# Reading a minibinder interface, one side chain at a time

Our target is an ABC transporter permease, or possibly a single domain of it. The site is a surface of β-strands rich in aromatic residues and methionines, with a few charged side chains and a border of loops.

Here is the target sequence: MEIPTAKPQKEHEFLNRIVGDWIMTASSGHEAYDPNDPEQVFIEKVRSIGGLWIIGEGTGKMPDGTSMTAVITVGFDPAKGNFVGTWVGSMMTNLWVYKGWLEEDGKTLTLEAEGPAFDGSGDTATYHDVLVLHDDNHRSFSGSVKQPDGTFKTFMTSEFRRKT

And here is our starting design, a 92-residue minibinder: MTTKEMLEKFLNENPEAAEFILDYVKDNGMDLDKMTGEQVATLIVNIALLAMKHFIPGEATAELLSAGPNGDLSDEDVEEVRELIKELAAQQ

This is the structural model for those sequences.
């Protein structure tokens, strides 16, 4: 008896387009990367697990020698009909758990999670981490938070270019 | 660096955060001019912490997170930080 194996579908294939090595080139409209100073380079290496999941490991070293590392995991669950995933980072203890969907433009993946509110109150807030795959070599990643009126306000955006 | 200098450096490097702070405070029925230095610093540090999810590494972010959300802001210092927030937000 052979063990059944899931086959990738179009949602998994969207994730597979993100596989590869990436360099962050800009942040919130300002240069977060100086191409003439390699010590200010943040990278993300994205790999596939069986064509069904991606894992992105982001690393960077700050001018004071401090390192940061983060791991994002994203898949798509056909039974739930939505993307699923997690985010963990070396600078915080909160496990971010995602539920997500691909927007109608076919380029924007919205990952929703709950996390600590900005005000330090201990309350939770709803966040959208929004990935836009502009083309195979350029993507952006934004953080936004749900406002009292139900709309989302972006607080940060990063631009990434594929490393060749 | 003083706490004020670190907060101002972060805001200057990330002016979108200033606009967000004003909108957040207003939308939650708060008044920036009535917030303590500790409250203002907490918002800025928490934005910096969450910005790291998006790999926004600047020098100001690193310095701010290593120093913590500390409130050794004098009344004059917190007023200067509030005014910078308003100035940067108006430029967005």
């Amino acid at each position: 008896m052979e063990i059944p194996t899931a086959k990738p579908q179009k949602e998994h294939e969207f994730l597979n387009r993100i596989v590869g090595d990436w360099i962050m080139t800009a942040s919130s409209g300002h240069e977060a990367y100086d191409p003439n100073d390699p010590e200010q380079v943040f990278i993300e290496k994205v790999r596939s697990i069986g064509g069904l999941w991606i894992i992105g490991e982001g690393t960077g070293k700050m001018p004071d020698g401090t390192s940061m590392t983060a791991v994002i995991t994203v898949g798509f669950d056909p039974a739930k009909g939505n993307f699923v995933g997690t985010w963990v980072g070396s600078m915080m203890t909160n496990l971010w758990v995602y539920k997500g969907w691909l927007e109608e433009d076919g380029k924007t993946l919205t990952l929703e999670a709950e996390g600590p509110a900005f005000d330090g109150s201990g309350d939770t807030a709803t966040y959208h981490d929004v990935l836009v795959l502009h083309d195979d070599n350029h993507r952006s990643f934004s953080g936004s938070v749900k406002q009292p009126d139900g709309t989302f306000k972006t607080f940060m955006t990063s631009e990434f270019r594929r490393k060749t | 660096m003083t706490t004020k200098e670190m907060l101002e450096k972060f805001l200057n490097e990330n002016p979108e955060a200033a606009e967000f702070i004003l909108d957040y405070v207003k939308d939650n029925g708060m008044d920036l001019d009535k917030m303590t230095g500790e409250q203002v610093a907490t918002l800025i540090v928490n934005i910096a912490l969450l910005a790291m999810k998006h790999f926004i590494p600047g020098e100001a972010t690193a310095e701010l997170l290593s120093a913590g959300p500390n409130g050794d802001l004098s009344d004059e210092d917190v007023e200067e930080v509030r005014e910078l927030i308003k100035e940067l937000a108006a430029q967005q």

The binder's second helix lies against target Phe118, Lys153 and Phe155, while its third helix runs from target Phe118 toward Trp87, Asp129 and Phe141. We compare each variant with the incumbent, meaning the best design so far. Keep in mind that every structure and binding change here is a computational prediction, not an observation.

## 1. A51S

We begin in the binder's third helix with A51S, and predicted affinity rises sharply. Serine rests against target Met156, just as alanine does. Nearby, binder His54 gains a hydrogen bond to the backbone of target Phe141, although some packing is lost elsewhere. Perhaps a small, polar side chain helps this stretch of helix settle against the strands. We carry A51S forward.

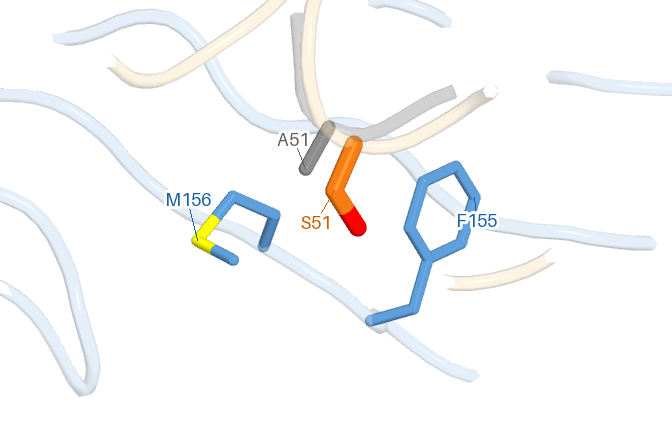
A51S is shown with the old side chain in gray, the new one in orange, and target Phe155 and Met156 in blue. Only one of the repeated predictions is pictured each time, with dashes for its possible hydrogen bonds; the text counts only contacts that most of the models share.

## 2. N28E

Over in the second helix, N28E leaves the prediction about level. Glutamate keeps the contact with target Pro148 but gives up asparagine's hydrogen bond to target Gln147. That bond may be dispensable, or offset by new contacts from binder Asn14 and Asp27. The incumbent stays.

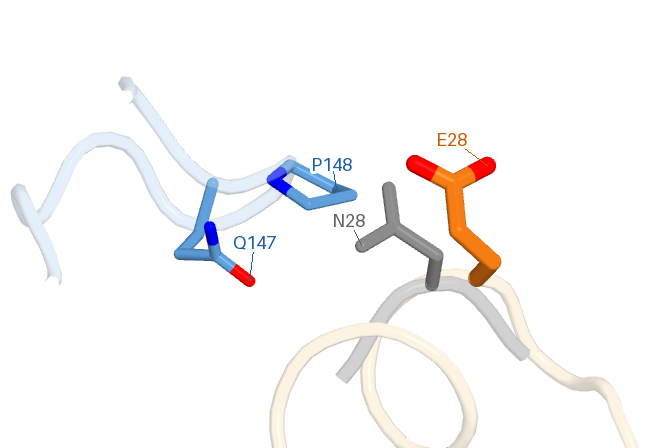
N28E appears beside target Gln147 and Pro148.

## 3. Y24F

In the same helix, Y24F gives a poorer predicted binder. Tyrosine leans on target Phe118, whereas phenylalanine finds no lasting contact with the target. The only chemical difference is a hydroxyl, so we might infer that this group helps hold the ring in place. We keep the tyrosine.

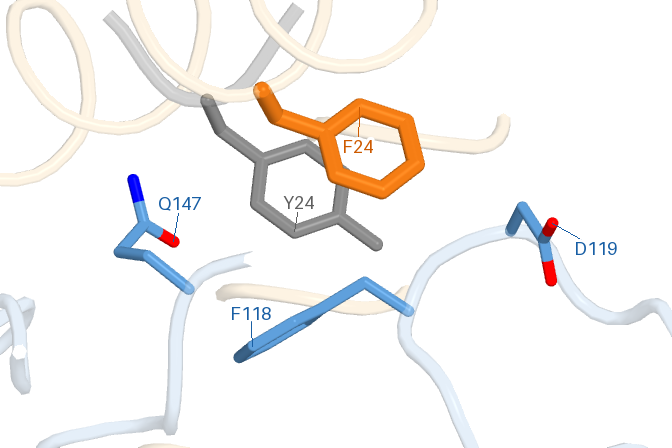
Y24F is drawn with target Phe118, Asp119 and Gln147.

## 4. G58I

Now take G58I, in the loop after the third helix: it comes out behind in the prediction. Glycine only grazes target Pro63, and isoleucine merely brushes that residue and target Met62. Meanwhile, binder Ile56 loses target Phe42, and binder Pro57 loses target Met62. A branched residue probably restricts a loop shape that glycine allows, so glycine stays.

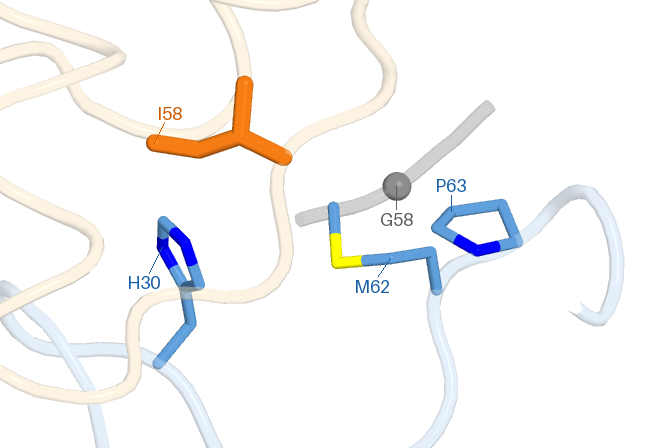
G58I is shown near target His30, Met62 and Pro63.

## 5. H54L

With H54L, at the end of the third helix, predicted affinity is essentially unchanged. Histidine hydrogen-bonds to the backbone of target Phe141 and Gly143, which leucine's side chain cannot do. Yet leucine covers the same target residues, Phe141, Ser142, Gly143 and Met156, and its backbone bonds to target Ser158. Filling this space may matter more than any particular hydrogen bond. The incumbent keeps histidine.

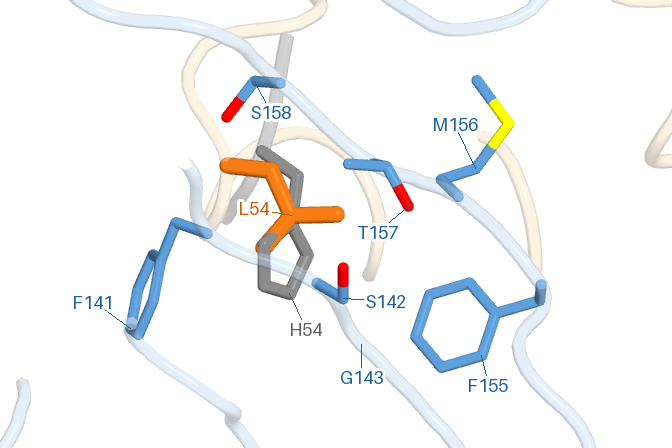
H54L is drawn among target Phe141, Ser142, Gly143, Met156 and Ser158.

## 6. N46F

Earlier in that helix we have N46F, and predicted affinity falls. Asparagine both touches target Phe118 and hydrogen-bonds to its backbone. Phenylalanine keeps the touch and reaches target Gly120, but cannot make the bond. The likely lesson is that extra nonpolar surface does not replace a polar partner for this loop's backbone. Asparagine remains.

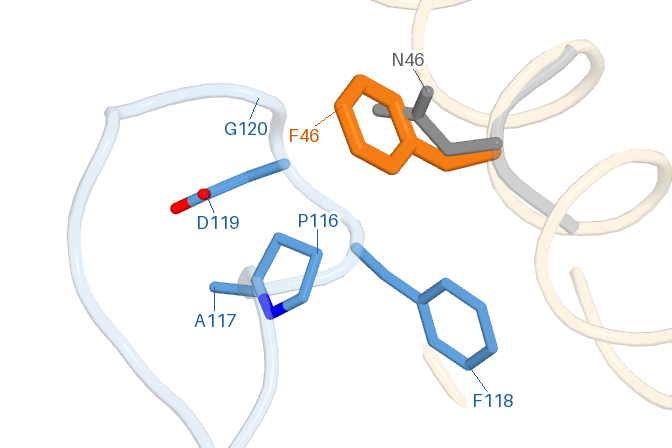
N46F faces the target loop from Pro116 to Gly120.

## 7. S51V

Returning to binder position 51, S51V comes out far behind in the prediction. Valine still meets target Met156, but binder His54 rearranges: it loses target Ser142 and its bonds to the backbone of target Phe141 and Gly143, and bonds to target Asp129 instead. Valine is bulkier than serine and, like alanine, lacks a hydroxyl. Together, these residues suggest a tight spot suited to something small and polar, and serine stays.

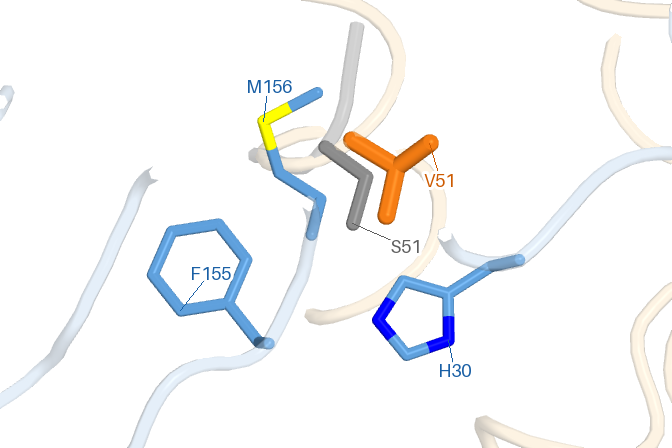
S51V appears with target His30, Phe155 and Met156.

## 8. I56N

The loop edit I56N makes little difference to predicted binding. Isoleucine lies against target Met24 and Phe42, while asparagine contacts target Met156. Notice that binder Phe55 picks up both abandoned partners, which may explain why a polar replacement is tolerated. We stay with the incumbent.

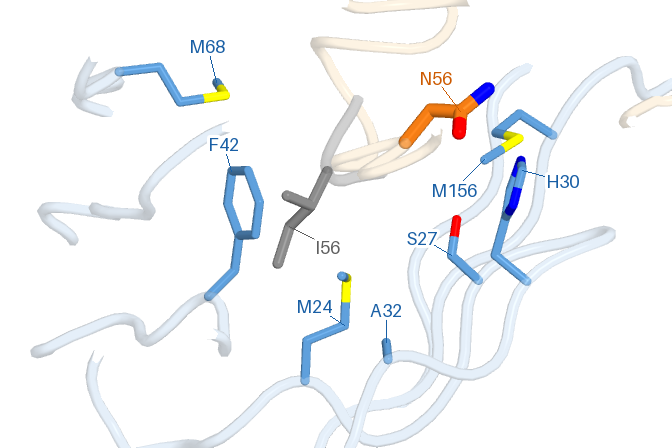
I56N is shown with surrounding target residues, including Met24, Phe42 and Met156.

## 9. Y24L

Back in the second helix, Y24L is a far poorer predicted binder. Leucine hardly reaches target Phe118, and binder Asn46 loses its bond to that residue's backbone. Binder Glu16 and Ala17 form new hydrogen bonds to target Thr157 and Phe155, respectively, hinting that the helix shifts. Alongside Y24F, this suggests that both ring and hydroxyl contribute. Tyrosine holds its place.

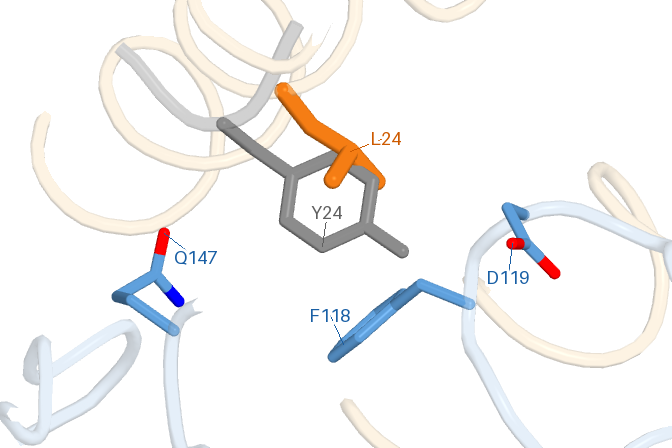
Y24L is drawn beside target Phe118, Asp119 and Gln147.

## 10. I47Y

Next is I47Y in the third helix, which comes out ahead in the prediction. Tyrosine preserves isoleucine's contact with target Phe118, extends to target Met156, and hydrogen-bonds to the backbone of target Phe155. Elsewhere, binder His54 gains a bond to target Asp129. A long aromatic side chain with a polar tip plausibly suits the gap between the target's loop and strand. I47Y joins A51S in the new incumbent.

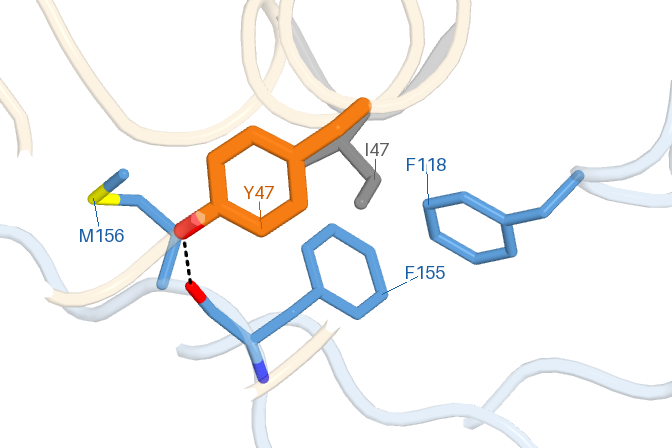
I47Y is shown with target Phe118, Phe155 and Met156.

## 11. K53L

Further along the helix, K53L makes predicted affinity fall steeply. Lysine lays its chain against target Trp87 and Trp96 and forms a salt bridge with target Asp129. Leucine touches target Trp87 and Met92 but offers no charge, and binder His54 also lets go of the aspartate. Leaving that acid without these partners is probably costly. We retain lysine.

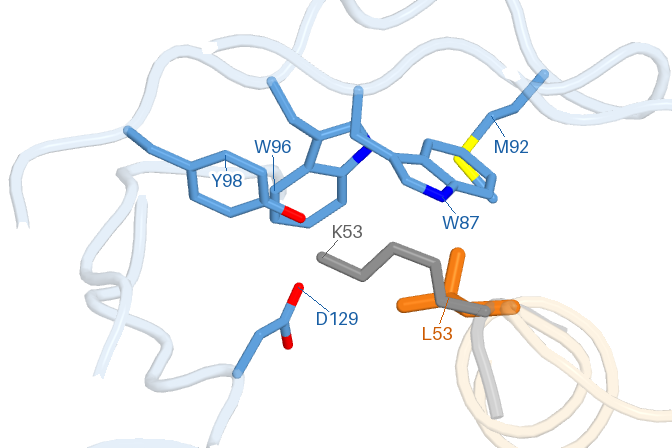
K53L appears among target Trp87, Met92, Trp96, Tyr98 and Asp129.

## 12. L49F

One helical turn back, L49F finishes roughly even with the incumbent in the prediction. Leucine contacts target Met91 and Met92, whereas phenylalanine keeps only the latter. This methionine patch seems to accept either hydrophobic residue without rewarding the larger one, so the edit is not carried forward.

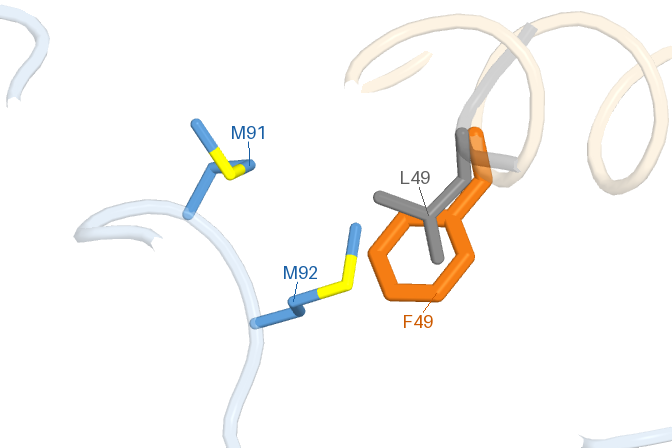
L49F sits beside target Met91 and Met92.

## 13. K53E

Reversing the charge at binder position 53 with K53E gives a poorer predicted binder. The salt bridge and the contact with target Trp96 disappear, and a negative charge now sits near target Asp129. Why is the penalty smaller than for leucine? Glutamate hydrogen-bonds to target Tyr98 while touching target Trp87 and Phe141, and that bond may partly compensate. The incumbent is unchanged.

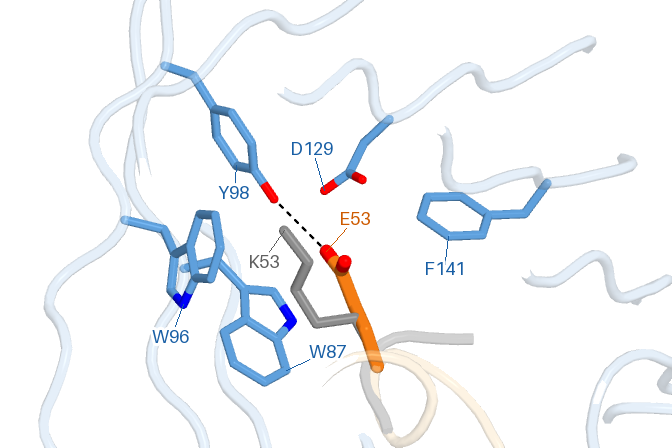
K53E is drawn with target Trp87, Trp96, Tyr98, Asp129 and Phe141.

## 14. K53I

At the same position, K53I lands far behind in the prediction. Isoleucine meets target Trp87 and Phe141, as glutamate does, but has neither lysine's salt bridge nor glutamate's hydrogen bond. Binder Ser51 also loses target Met156, and binder His54 loses target Asp129. Despite its aromatic lining, this pocket appears to need a polar group, preferably a positive one. Lysine stays.

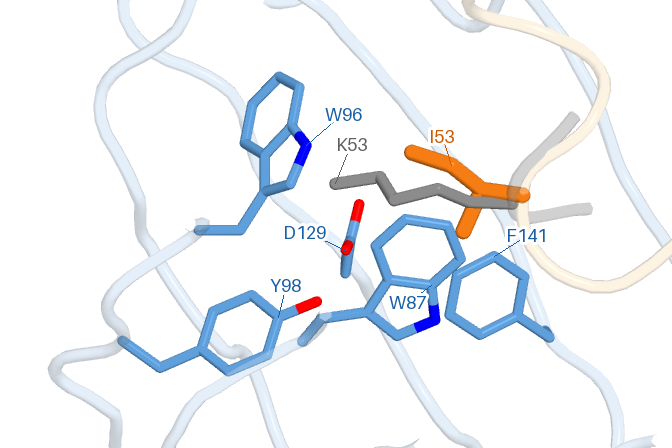
K53I is shown among target Trp87, Trp96, Tyr98, Asp129 and Phe141.

## 15. I56V

In the loop after the third helix, I56V leaves predicted affinity about where it is. In the current incumbent, isoleucine has no persistent target partner, and valine only skims target Phe42. With so little contact at stake, trimming the side chain presumably changes little. We keep isoleucine.

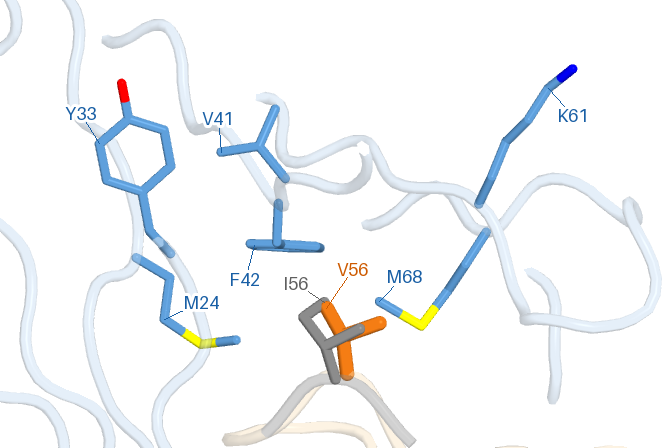
I56V appears with nearby target residues, including Met24, Phe42 and Met68.

## The overall best design

The best design is variant 10, which combines A51S and I47Y. It is a far better predicted binder than the start, and its interface is modelled with confidence.

Here is its sequence: MTTKEMLEKFLNENPEAAEFILDYVKDNGMDLDKMTGEQVATLIVNYALLSMKHFIPGEATAELLSAGPNGDLSDEDVEEVRELIKELAAQQ

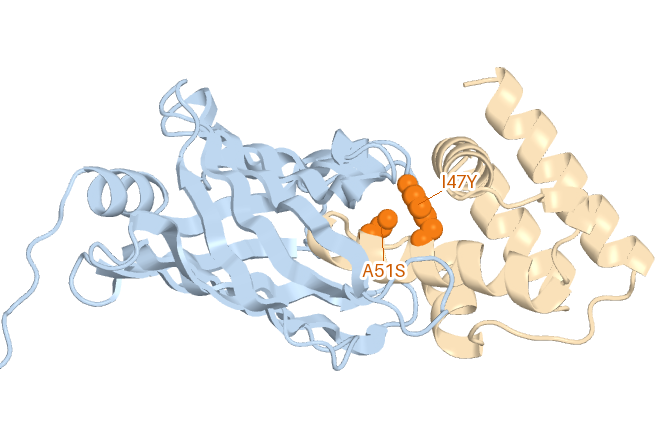
The whole complex shows the target in pale blue and the binder in pale orange, with the side chains from A51S and I47Y as orange spheres.

## What this target wants from a binder

So what should you take away? Around target Phe118, the predictions favor side chains that combine close packing with a polar group. That means binder Tyr24 against that residue, Asn46 bonding to its backbone, and Tyr47 reaching across to the backbone of target Phe155. Binder Phe20, Leu43 and Leu50 complete this cluster, although no variant tests them.

Further along the third helix, the predictions favor a small, polar serine at binder position 51. At 53 they favor lysine, whose chain lies against the target's tryptophans while its charge pairs with target Asp129. There is more freedom at binder positions 28, 49, 54 and 56, where the replacements tried leave predicted affinity about the same.

As for what to avoid in the binder, the predictions go most strongly against leucine at 24, valine at 51, and leucine or isoleucine at 53. They also disfavor phenylalanine at 24 or 46, glutamate at 53, and isoleucine in place of the loop's Gly58. Even on this largely hydrophobic site, they favor keeping polar groups at positions 24, 46, 47, 51 and 53.